Designing a Minibinder for a Copper(I)-Binding Protein

The binder covers a surface of strands and neighboring loops, rich in methionine and histidine, on a copper(I)-binding protein from Thiohalophilus. It is a 70-residue minibinder that lies against this surface mainly through its first helix. All structures and binding outcomes here are a computer model's predictions, not measurements.

Target sequence: MLPIRQLMLSGLLAGSLVAGPASAQTLEFEGAWSPEAPPTAPVMAGYVEITNNGDKDVAITAARCDDFNKVEIHDMVERDGMMRMIQQERLTIPAGETVKLEKGGLHLMLMKPRRAIKQGETLDITFETAAGESNKVPFEVKTRSEQEMHHDNHQRHH

Starting binder: QEEFNEDYFDDIEFIFPEYFAYNAARIKPSKKTRKELKRIEKDLLRAMENKDPKKLKEVFKKFEEFLAKQ

Structure prediction before any mutation:
């Protein structure tokens, strides 16, 4: 019985942490959520913060979700003392800036759900850019109390 | 039947009126259509105030049927 001595070269190279610049990314999506709606609701809202970490403006030109017939970006604006809903066919996220989709302003309108959607589920919403990029973003379905929204949305006056 | 969670109310107050207005703006305006839209809107708000899920379902069905005829 011959002992085999293998020289094990332990290549424990401490892996170089290659810290790539984060500023080269296009869009970053944070806090994406949709309030749970009654089971028969023909529409739901979607909210998210969108940050452009790049050095060029990015235009979102479409949104879609397989769980809905149609997804649109809308804005709720006051004009002549009246609230108006304005579909945004193009939403520009300026270079280095954050755009908030939030109650009482810009938001997603998720129309005609194809299934029942409950708290704790995820909606995969895809955003398309003018440059042809697709961003698939998980929106968490939550109740309002879970989201803790009293600071931003409830205090706004129209 | 269907359950109505009171936590939905504050969030729904914005999106349901918007959904109603969005679709209403795509209807040719007339005295008849304005009157019917006002009736449906009133029924919607009442169903929400009364927390009546059966009435809410009826209102949504009525609205979708009305839209389909336009």
């Amino acid at each position: 019985m011959l002992p085999i001595r293998q020289l094990m070269l332990s290549g424990l190279l401490a892996g170089s942490l290659v810290a790539g610049p984060a500023s080269a990314q296009t869009l970053e999506f944070e806090g994406a959520w949709s309030p749970e709606a009654p089971p028969t609701a023909p529409v739901m809202a979607g909210y998210v913060e969108i940050t452009n970490n790049g050095d060029k403006d990015v235009a979102i030109t479409a949104a879609r979700c397989d769980d809905f017939n149609k997804v649109e970006i809308h804005d709720m604006v006051e004009r002549d003392g009246m609230m108006r809903m304005i579909q945004q066919e193009r939403l520009t996220i300026p270079a280095g800036e954050t755009v908030k989709l939030e109650k009482g302003g810009l938001h997603l309108m998720l129309m005609k759900p194809r299934r029942a959607i409950k708290q704790g589920e995820t909606l995969d919403i895809t955003f398309e850019t003018a440059a042809g990029e697709s961003n698939k973003v998980p929106f968490e379905v939550k109740t309002r109390s879970e989201q803790e929204m009293h600071h931003d949305n409830h205090q706004r006056h129209h | 039947q269907e359950e109505f969670n009171e936590d939905y109310f504050d969030d729904i107050e914005f999106i349901f009126p918007e959904y109603f207005a969005y679709n209403a703006a795509r209807i040719k305006p007339s005295k008849k259509t304005r009157k019917e839209l006002k009736r449906i809107e009133k029924d919607l708000l009442r169903a929400m105030e009364n927390k009546d899920p059966k009435k809410l379902k009826e209102v949504f069905k009525k609205f979708e049927e009305f839209l389909a005829k336009q």

Each step changes the binder and compares the variant with the working design, the best so far.

Step 1. Is the Phe4Leu, Arg26Ser, Lys57Leu variant predicted to be a stronger binder?

Result: No, it is weaker, and the model cannot place it confidently. Before the changes, Lys57 in helix 3 rests on target Thr40, Arg26 in helix 1 grazes target Gln87, and loop residue Phe4 has no lasting contact. Such light contacts do little to explain the loss.

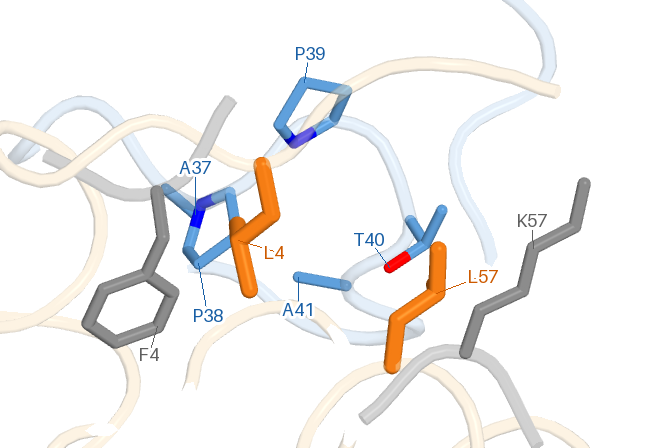
Lys57Leu and Phe4Leu overlaid on the earlier pose near target Pro38 and Thr40, with old side chains gray, new ones orange and target residues blue. Here and below, any dashes link polar atoms that lie close in one sampled model; some don't hold up in repeat predictions, and the text doesn't count them.

Step 2. Do Ile12Asn and Glu18Arg, both in helix 1, increase predicted binding, decrease it or leave it unchanged?

Result: They increase it greatly, and this becomes the working design. Ile12 only brushes target Pro38, whereas the amide of Asn12 hydrogen-bonds to the backbone of target Glu36. Arg18 gives up glutamate's hydrogen bond to target His74, keeps one to His107, and reaches Met76 and the Gly104 backbone. Binder Glu13 gains a salt bridge to target Lys103, while binder Asp11 loses one to Arg144. The new backbone bonds may help, but neither change can be credited alone.

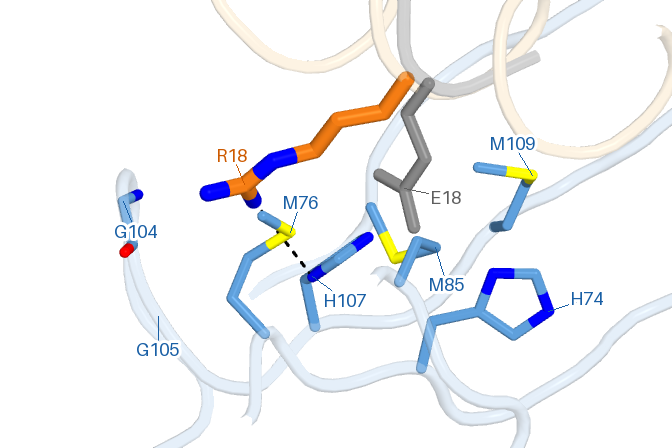
Glu18Arg among target His74, Met76, Gly104 and His107.

Step 3. Where does the Asp7Gly, Tyr22His variant land in predicted binding relative to the working design?

Result: Far below it. Glycine removes Asp7's contacts with target Thr143 and the Ser145 backbone. His22 still lies against the target's methionines, but the shorter ring loses tyrosine's hydrogen bond to target Glu72. The pose shifts, plausibly because helix 1 loses polar anchors near both ends.

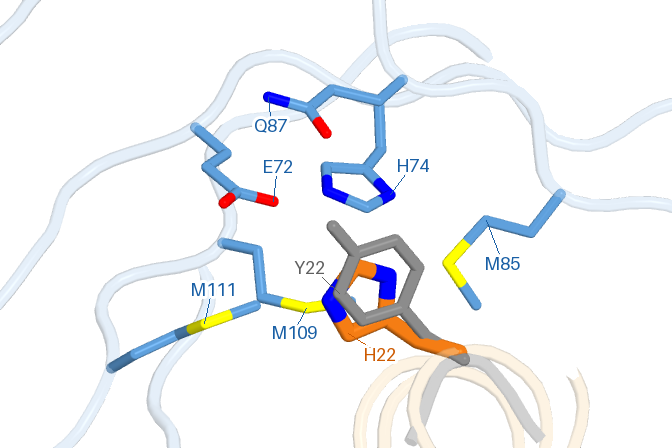
Tyr22His beside target Glu72, His74, Met109 and Met111.

Step 4. Do Phe14Tyr, Ile15Glu and Glu64Lys make a stronger binder in the model?

Result: No, a much weaker one, with no reliable pose. Phe14 had rested on target Lys103 and Gly104. Glu15 puts a charge where isoleucine had fitted against nonpolar target Val43, Ala45 and Met109. Lys64 reverses the charge that had paired helix 3 with target Lys112. Either charge change could be costly.

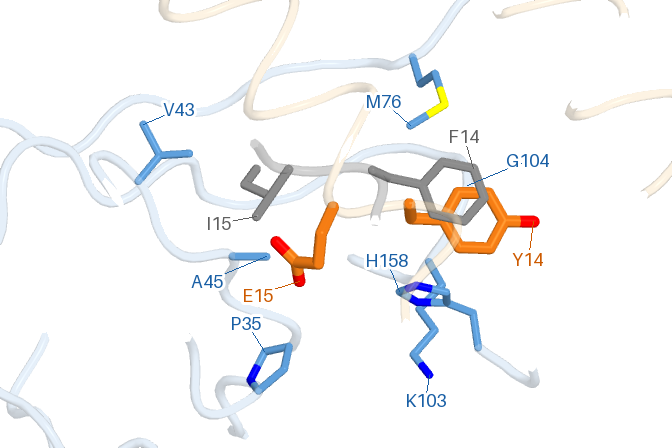
Ile15Glu and Phe14Tyr near target Val43, Ala45, Lys103 and Gly104.

Step 5. What effect do Asp10Glu, Ile15Tyr and Tyr19Met have on predicted binding?

Result: A large decrease. Glu10 trades a backbone hydrogen bond with target Lys103 for a salt bridge to Arg144. Tyr15 spreads onto target Met44, Met85 and His107, while Met19 exchanges target Met111 for Met109. Binder Phe16 also loses target Ala37 and Ala41, so the bulkier Tyr15 may disturb the fit despite its wider reach.

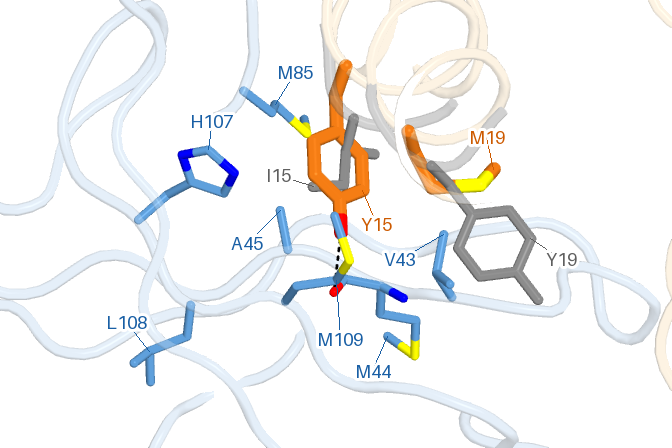
Ile15Tyr and Tyr19Met near target Val43, Met44, Ala45 and Met109.

Step 6. Where does the model place Phe16His with Arg26Glu?

Result: Far below the working design, with its position on the target uncertain. Phe16 had covered target Ala37, Pro38, Ala41 and Val43, a nonpolar patch likely to suit histidine poorly. Arg26 had no lasting contact, which makes Phe16His the likelier cause.

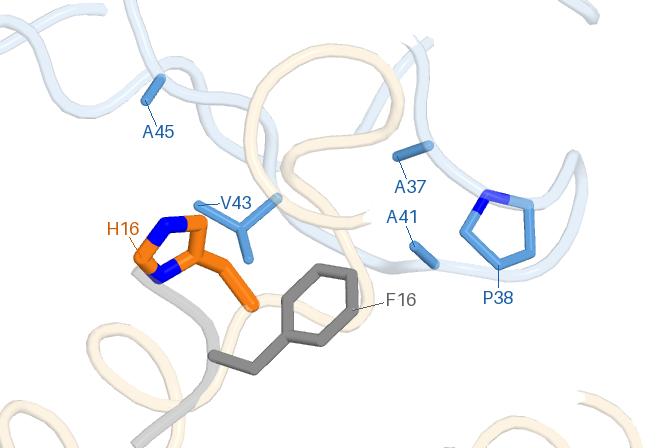
Phe16His overlaid on the earlier pose beside target Ala37, Pro38, Ala41 and Val43.

Step 7. Is the Asp10Glu, Tyr19Ile, Ser30Thr variant expected to bind more strongly?

Result: No, far more weakly, and no dependable pose emerges. Tyr19 had spanned target Pro42, Val43 and Met111, which short, branched isoleucine may be unable to do. Loop residue Ser30 had no stable contact, and Glu10 still allowed a pose in step 5, so suspicion falls on position 19.

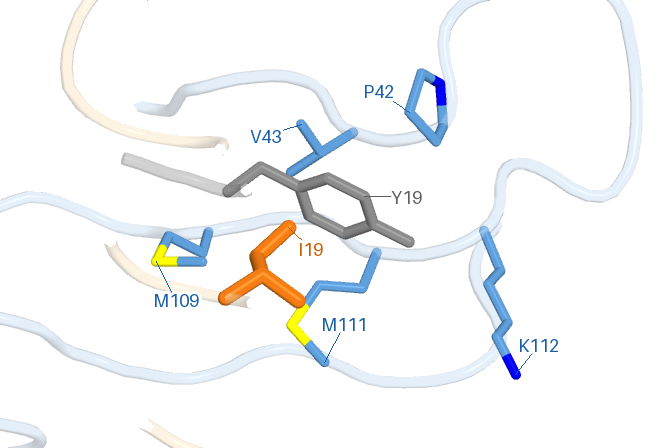
Tyr19Ile near target Pro42, Val43 and Met111.

Step 8. How do Phe14Tyr, Arg18Glu and Glu41Arg affect predicted binding?

Result: They increase it, and all three carry forward. Tyr14 keeps target Lys103 and Gly104 and adds Met76, which Arg18 had covered. The restored Glu18 hydrogen-bonds to both target His74 and His107, and binder Asp11 regains its salt bridge to Arg144. Binder position 41, in helix 2, has no lasting contact either way. Tyr14 and Glu18 may complement each other. Since arginine can be given up, Asn12 also looks like a useful part of step 2.

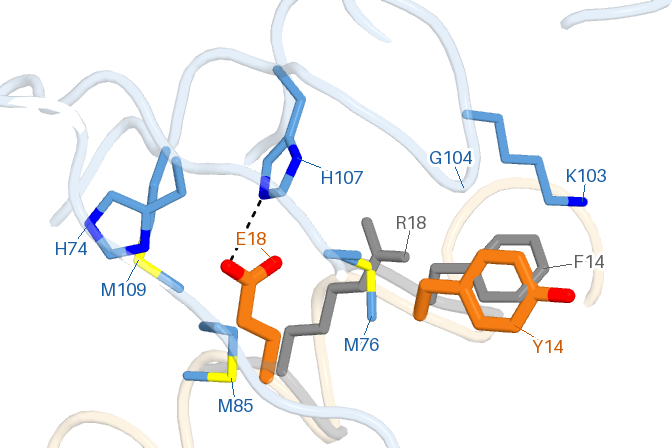
Arg18Glu and Phe14Tyr among target His74, Met76, Lys103 and His107.

Step 9. Where does the Phe4Tyr, Asp7Glu, Glu64Thr variant fall in the predictions?

Result: Far below the working design. Tyr4 settles on target Pro38 and hydrogen-bonds to Thr40, but Glu7 loses target Thr143. Short, neutral Thr64 gives up both target Pro42 and the Lys112 salt bridge. These losses appear to outweigh the new loop contacts.

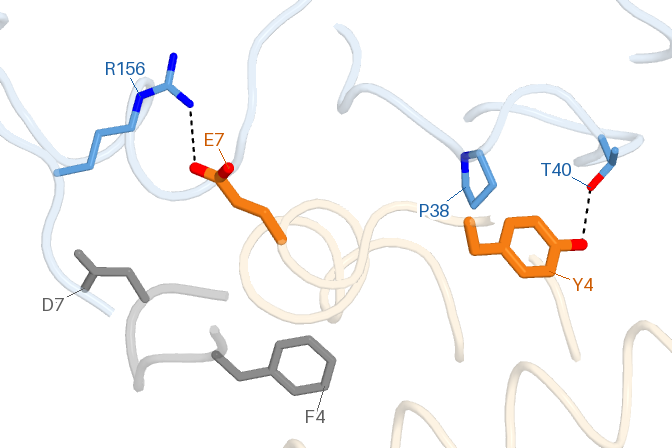
Asp7Glu and Phe4Tyr, with the old binder overlaid on the new pose and target Pro38, Thr40 and Arg156 drawn.

Step 10. Do Asp7Lys, Glu18Tyr and Phe63Leu give a stronger predicted binder?

Result: No, a weaker one. Tyr18 hydrogen-bonds to target His74 but no longer to His107. Lys7 leaves target Thr143, and binder Asp11 loses its Arg144 salt bridge. Position 63 in helix 3 has no stable contact either way. A single hydroxyl may substitute poorly for a carboxylate between two histidines.

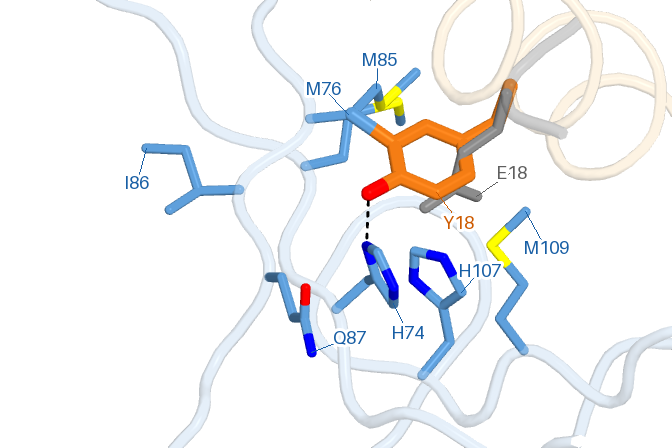
Glu18Tyr beside target His74, Met85, His107 and Met109.

Step 11. What do Tyr8His, Glu18Asp and Ala21Glu do to predicted binding?

Result: They decrease it sharply, leaving no trustworthy pose. In helix 1, Tyr8 had leaned on target Glu36 and Ala21 on target Met85. Aspartate shortens the reach toward the histidines, and Glu21 brings bulk and charge to a methionine surface. Any of the three could contribute.

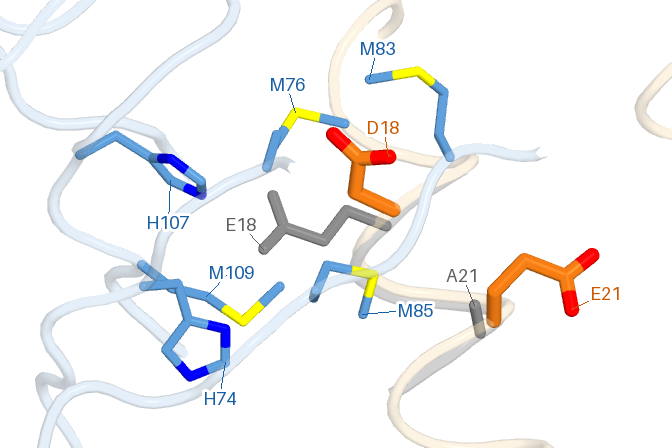
Glu18Asp and Ala21Glu overlaid on the earlier pose near target His74, Met85 and His107.

Step 12. Where is the Tyr14Glu, Lys57Arg, Glu64Ser variant predicted to land?

Result: Far below the working design. Glu14 only skims target Ala45, Tyr47 and Lys103, where the ring had lain across Met76, Lys103 and Gly104. Arg57 loses target Thr40, and Ser64 loses Pro42 and Lys112. The pose moves, probably because both contacting helices lose support.

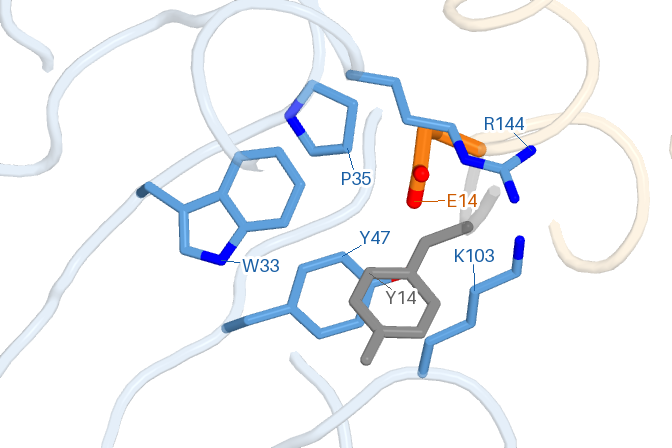
Tyr14Glu near target Tyr47 and Lys103, with the old binder overlaid on the new pose.

Step 13. Does the model make the Glu3Asn, Phe16Leu, Tyr22Leu variant a stronger binder?

Result: No, it is weaker. Leu16 only grazes the patch that phenylalanine covered. Leu22 keeps target His74 and Met109 but loses Met111 and the Glu72 hydrogen bond. Loop position 3 makes no lasting contact. Nonpolar character alone seems insufficient at 16 and 22.

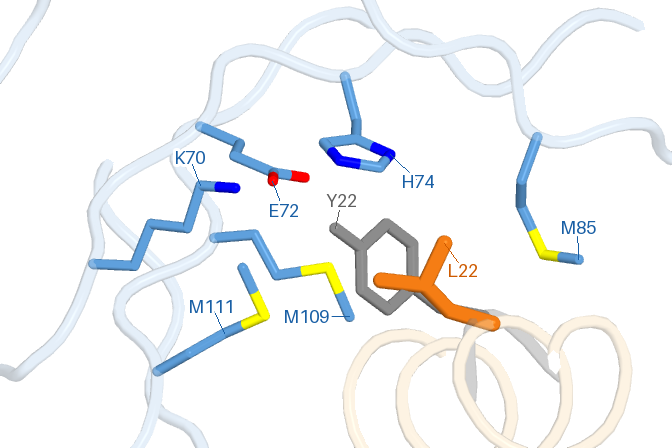
Tyr22Leu near target Glu72, His74, Met109 and Met111.

Step 14. Do Asp10Trp and Tyr19Trp raise, lower or preserve predicted binding?

Result: They lower it. Trp10 keeps the backbone bond to target Lys103 and adds contact with Arg144. Trp19 retains tyrosine's partners and reaches target Lys112, while binder Glu64 loses Pro42 and its Lys112 salt bridge. The larger ring may crowd out that pairing.

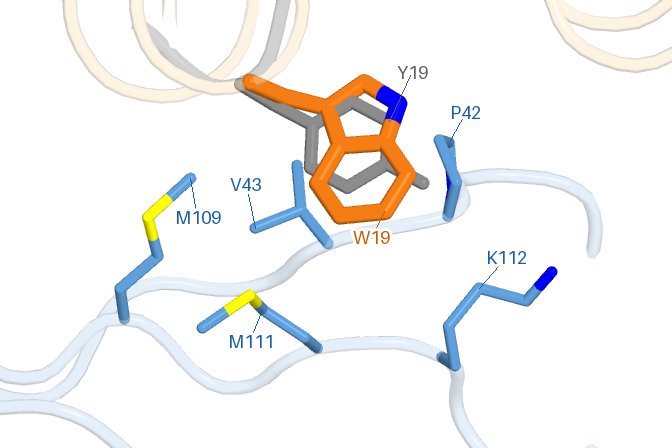
Tyr19Trp beside target Pro42, Met111 and Lys112.

Step 15. Where do Tyr14Leu and Glu18Asp leave predicted binding?

Result: Below the working design. Leu14 holds target Met76 and Lys103 but loses Gly104. Asp18, one carbon shorter than glutamate, bonds to target His107 but misses His74. Binder Asp11 again loses its Arg144 salt bridge. Both replacements seem to lack reach.

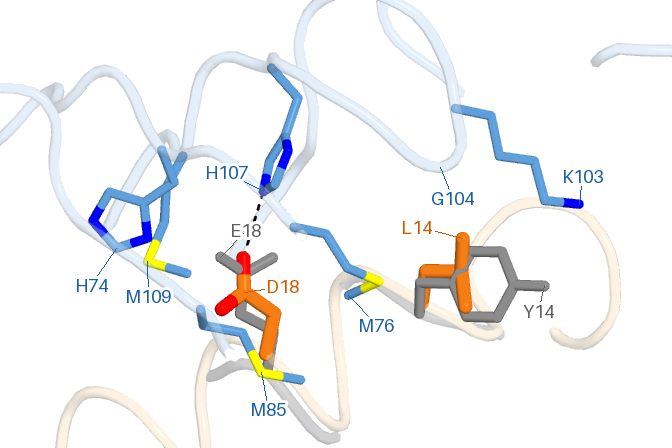
Glu18Asp and Tyr14Leu near target His74, Met76, Gly104 and His107.

Step 16. Is the Glu18Ile, Lys28Pro variant a stronger binder by prediction?

Result: No, it is much weaker. Ile18 touches target Met76, Met85 and Met109 but cannot hydrogen-bond to either histidine, and binder Tyr22 loses some of its packing. Loop position 28 has no stable contact, though proline could alter the fold. The missing hydrogen bonds are the likelier explanation.

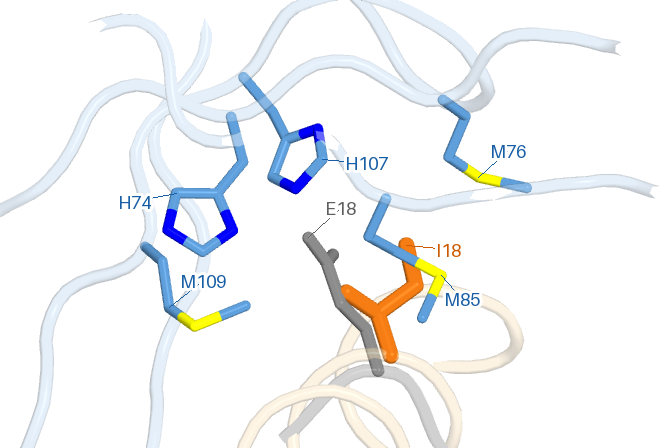
Glu18Ile among target His74, Met76, Met85, His107 and Met109.

The best design overall comes from step 8 and differs from the start by Ile12Asn, Phe14Tyr and Glu41Arg. It has a confidently modelled interface and is predicted to bind far better than the starting binder.

Final binder: QEEFNEDYFDDNEYIFPEYFAYNAARIKPSKKTRKELKRIRKDLLRAMENKDPKKLKEVFKKFEEFLAKQ

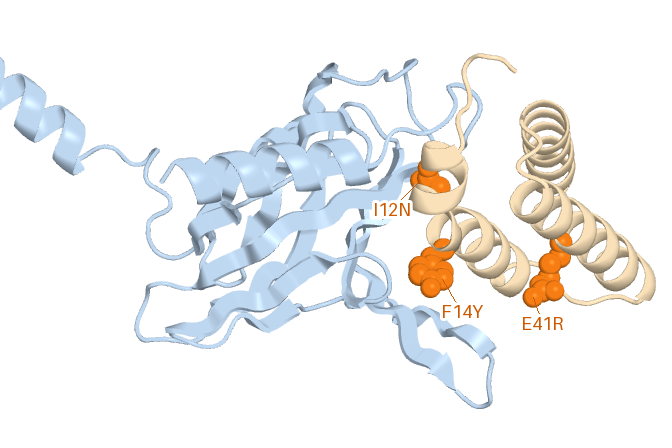
The whole final complex, with the target pale blue, the binder pale orange and side chains that differ from the start as orange spheres.

For this target, the predictions favor a first helix with closely fitting nonpolar and aromatic side chains, although changes made together leave each position's role an inference. Binder Ile15 and Phe16 cover the patch around target Val43, Tyr19 spans Pro42 to Met111, and Tyr14 lies across Met76, Lys103 and Gly104.

They also favor polar groups of the right length. Binder Asn12 meets the target Glu36 backbone, Glu18 bridges His74 and His107, and Tyr22 reaches Glu72. Acidic binder residues 11, 13 and 64 pair with target Arg144, Lys103 and Lys112, respectively, while Asp7 rests on Thr143.

The variants that fare worse suggest avoiding charge at binder positions 15 and 21, extra bulk at 15 and 19, smaller replacements for the rings at 14, 16, 19 and 22, a short or nonpolar side chain at 18, and loss of the acid at 64.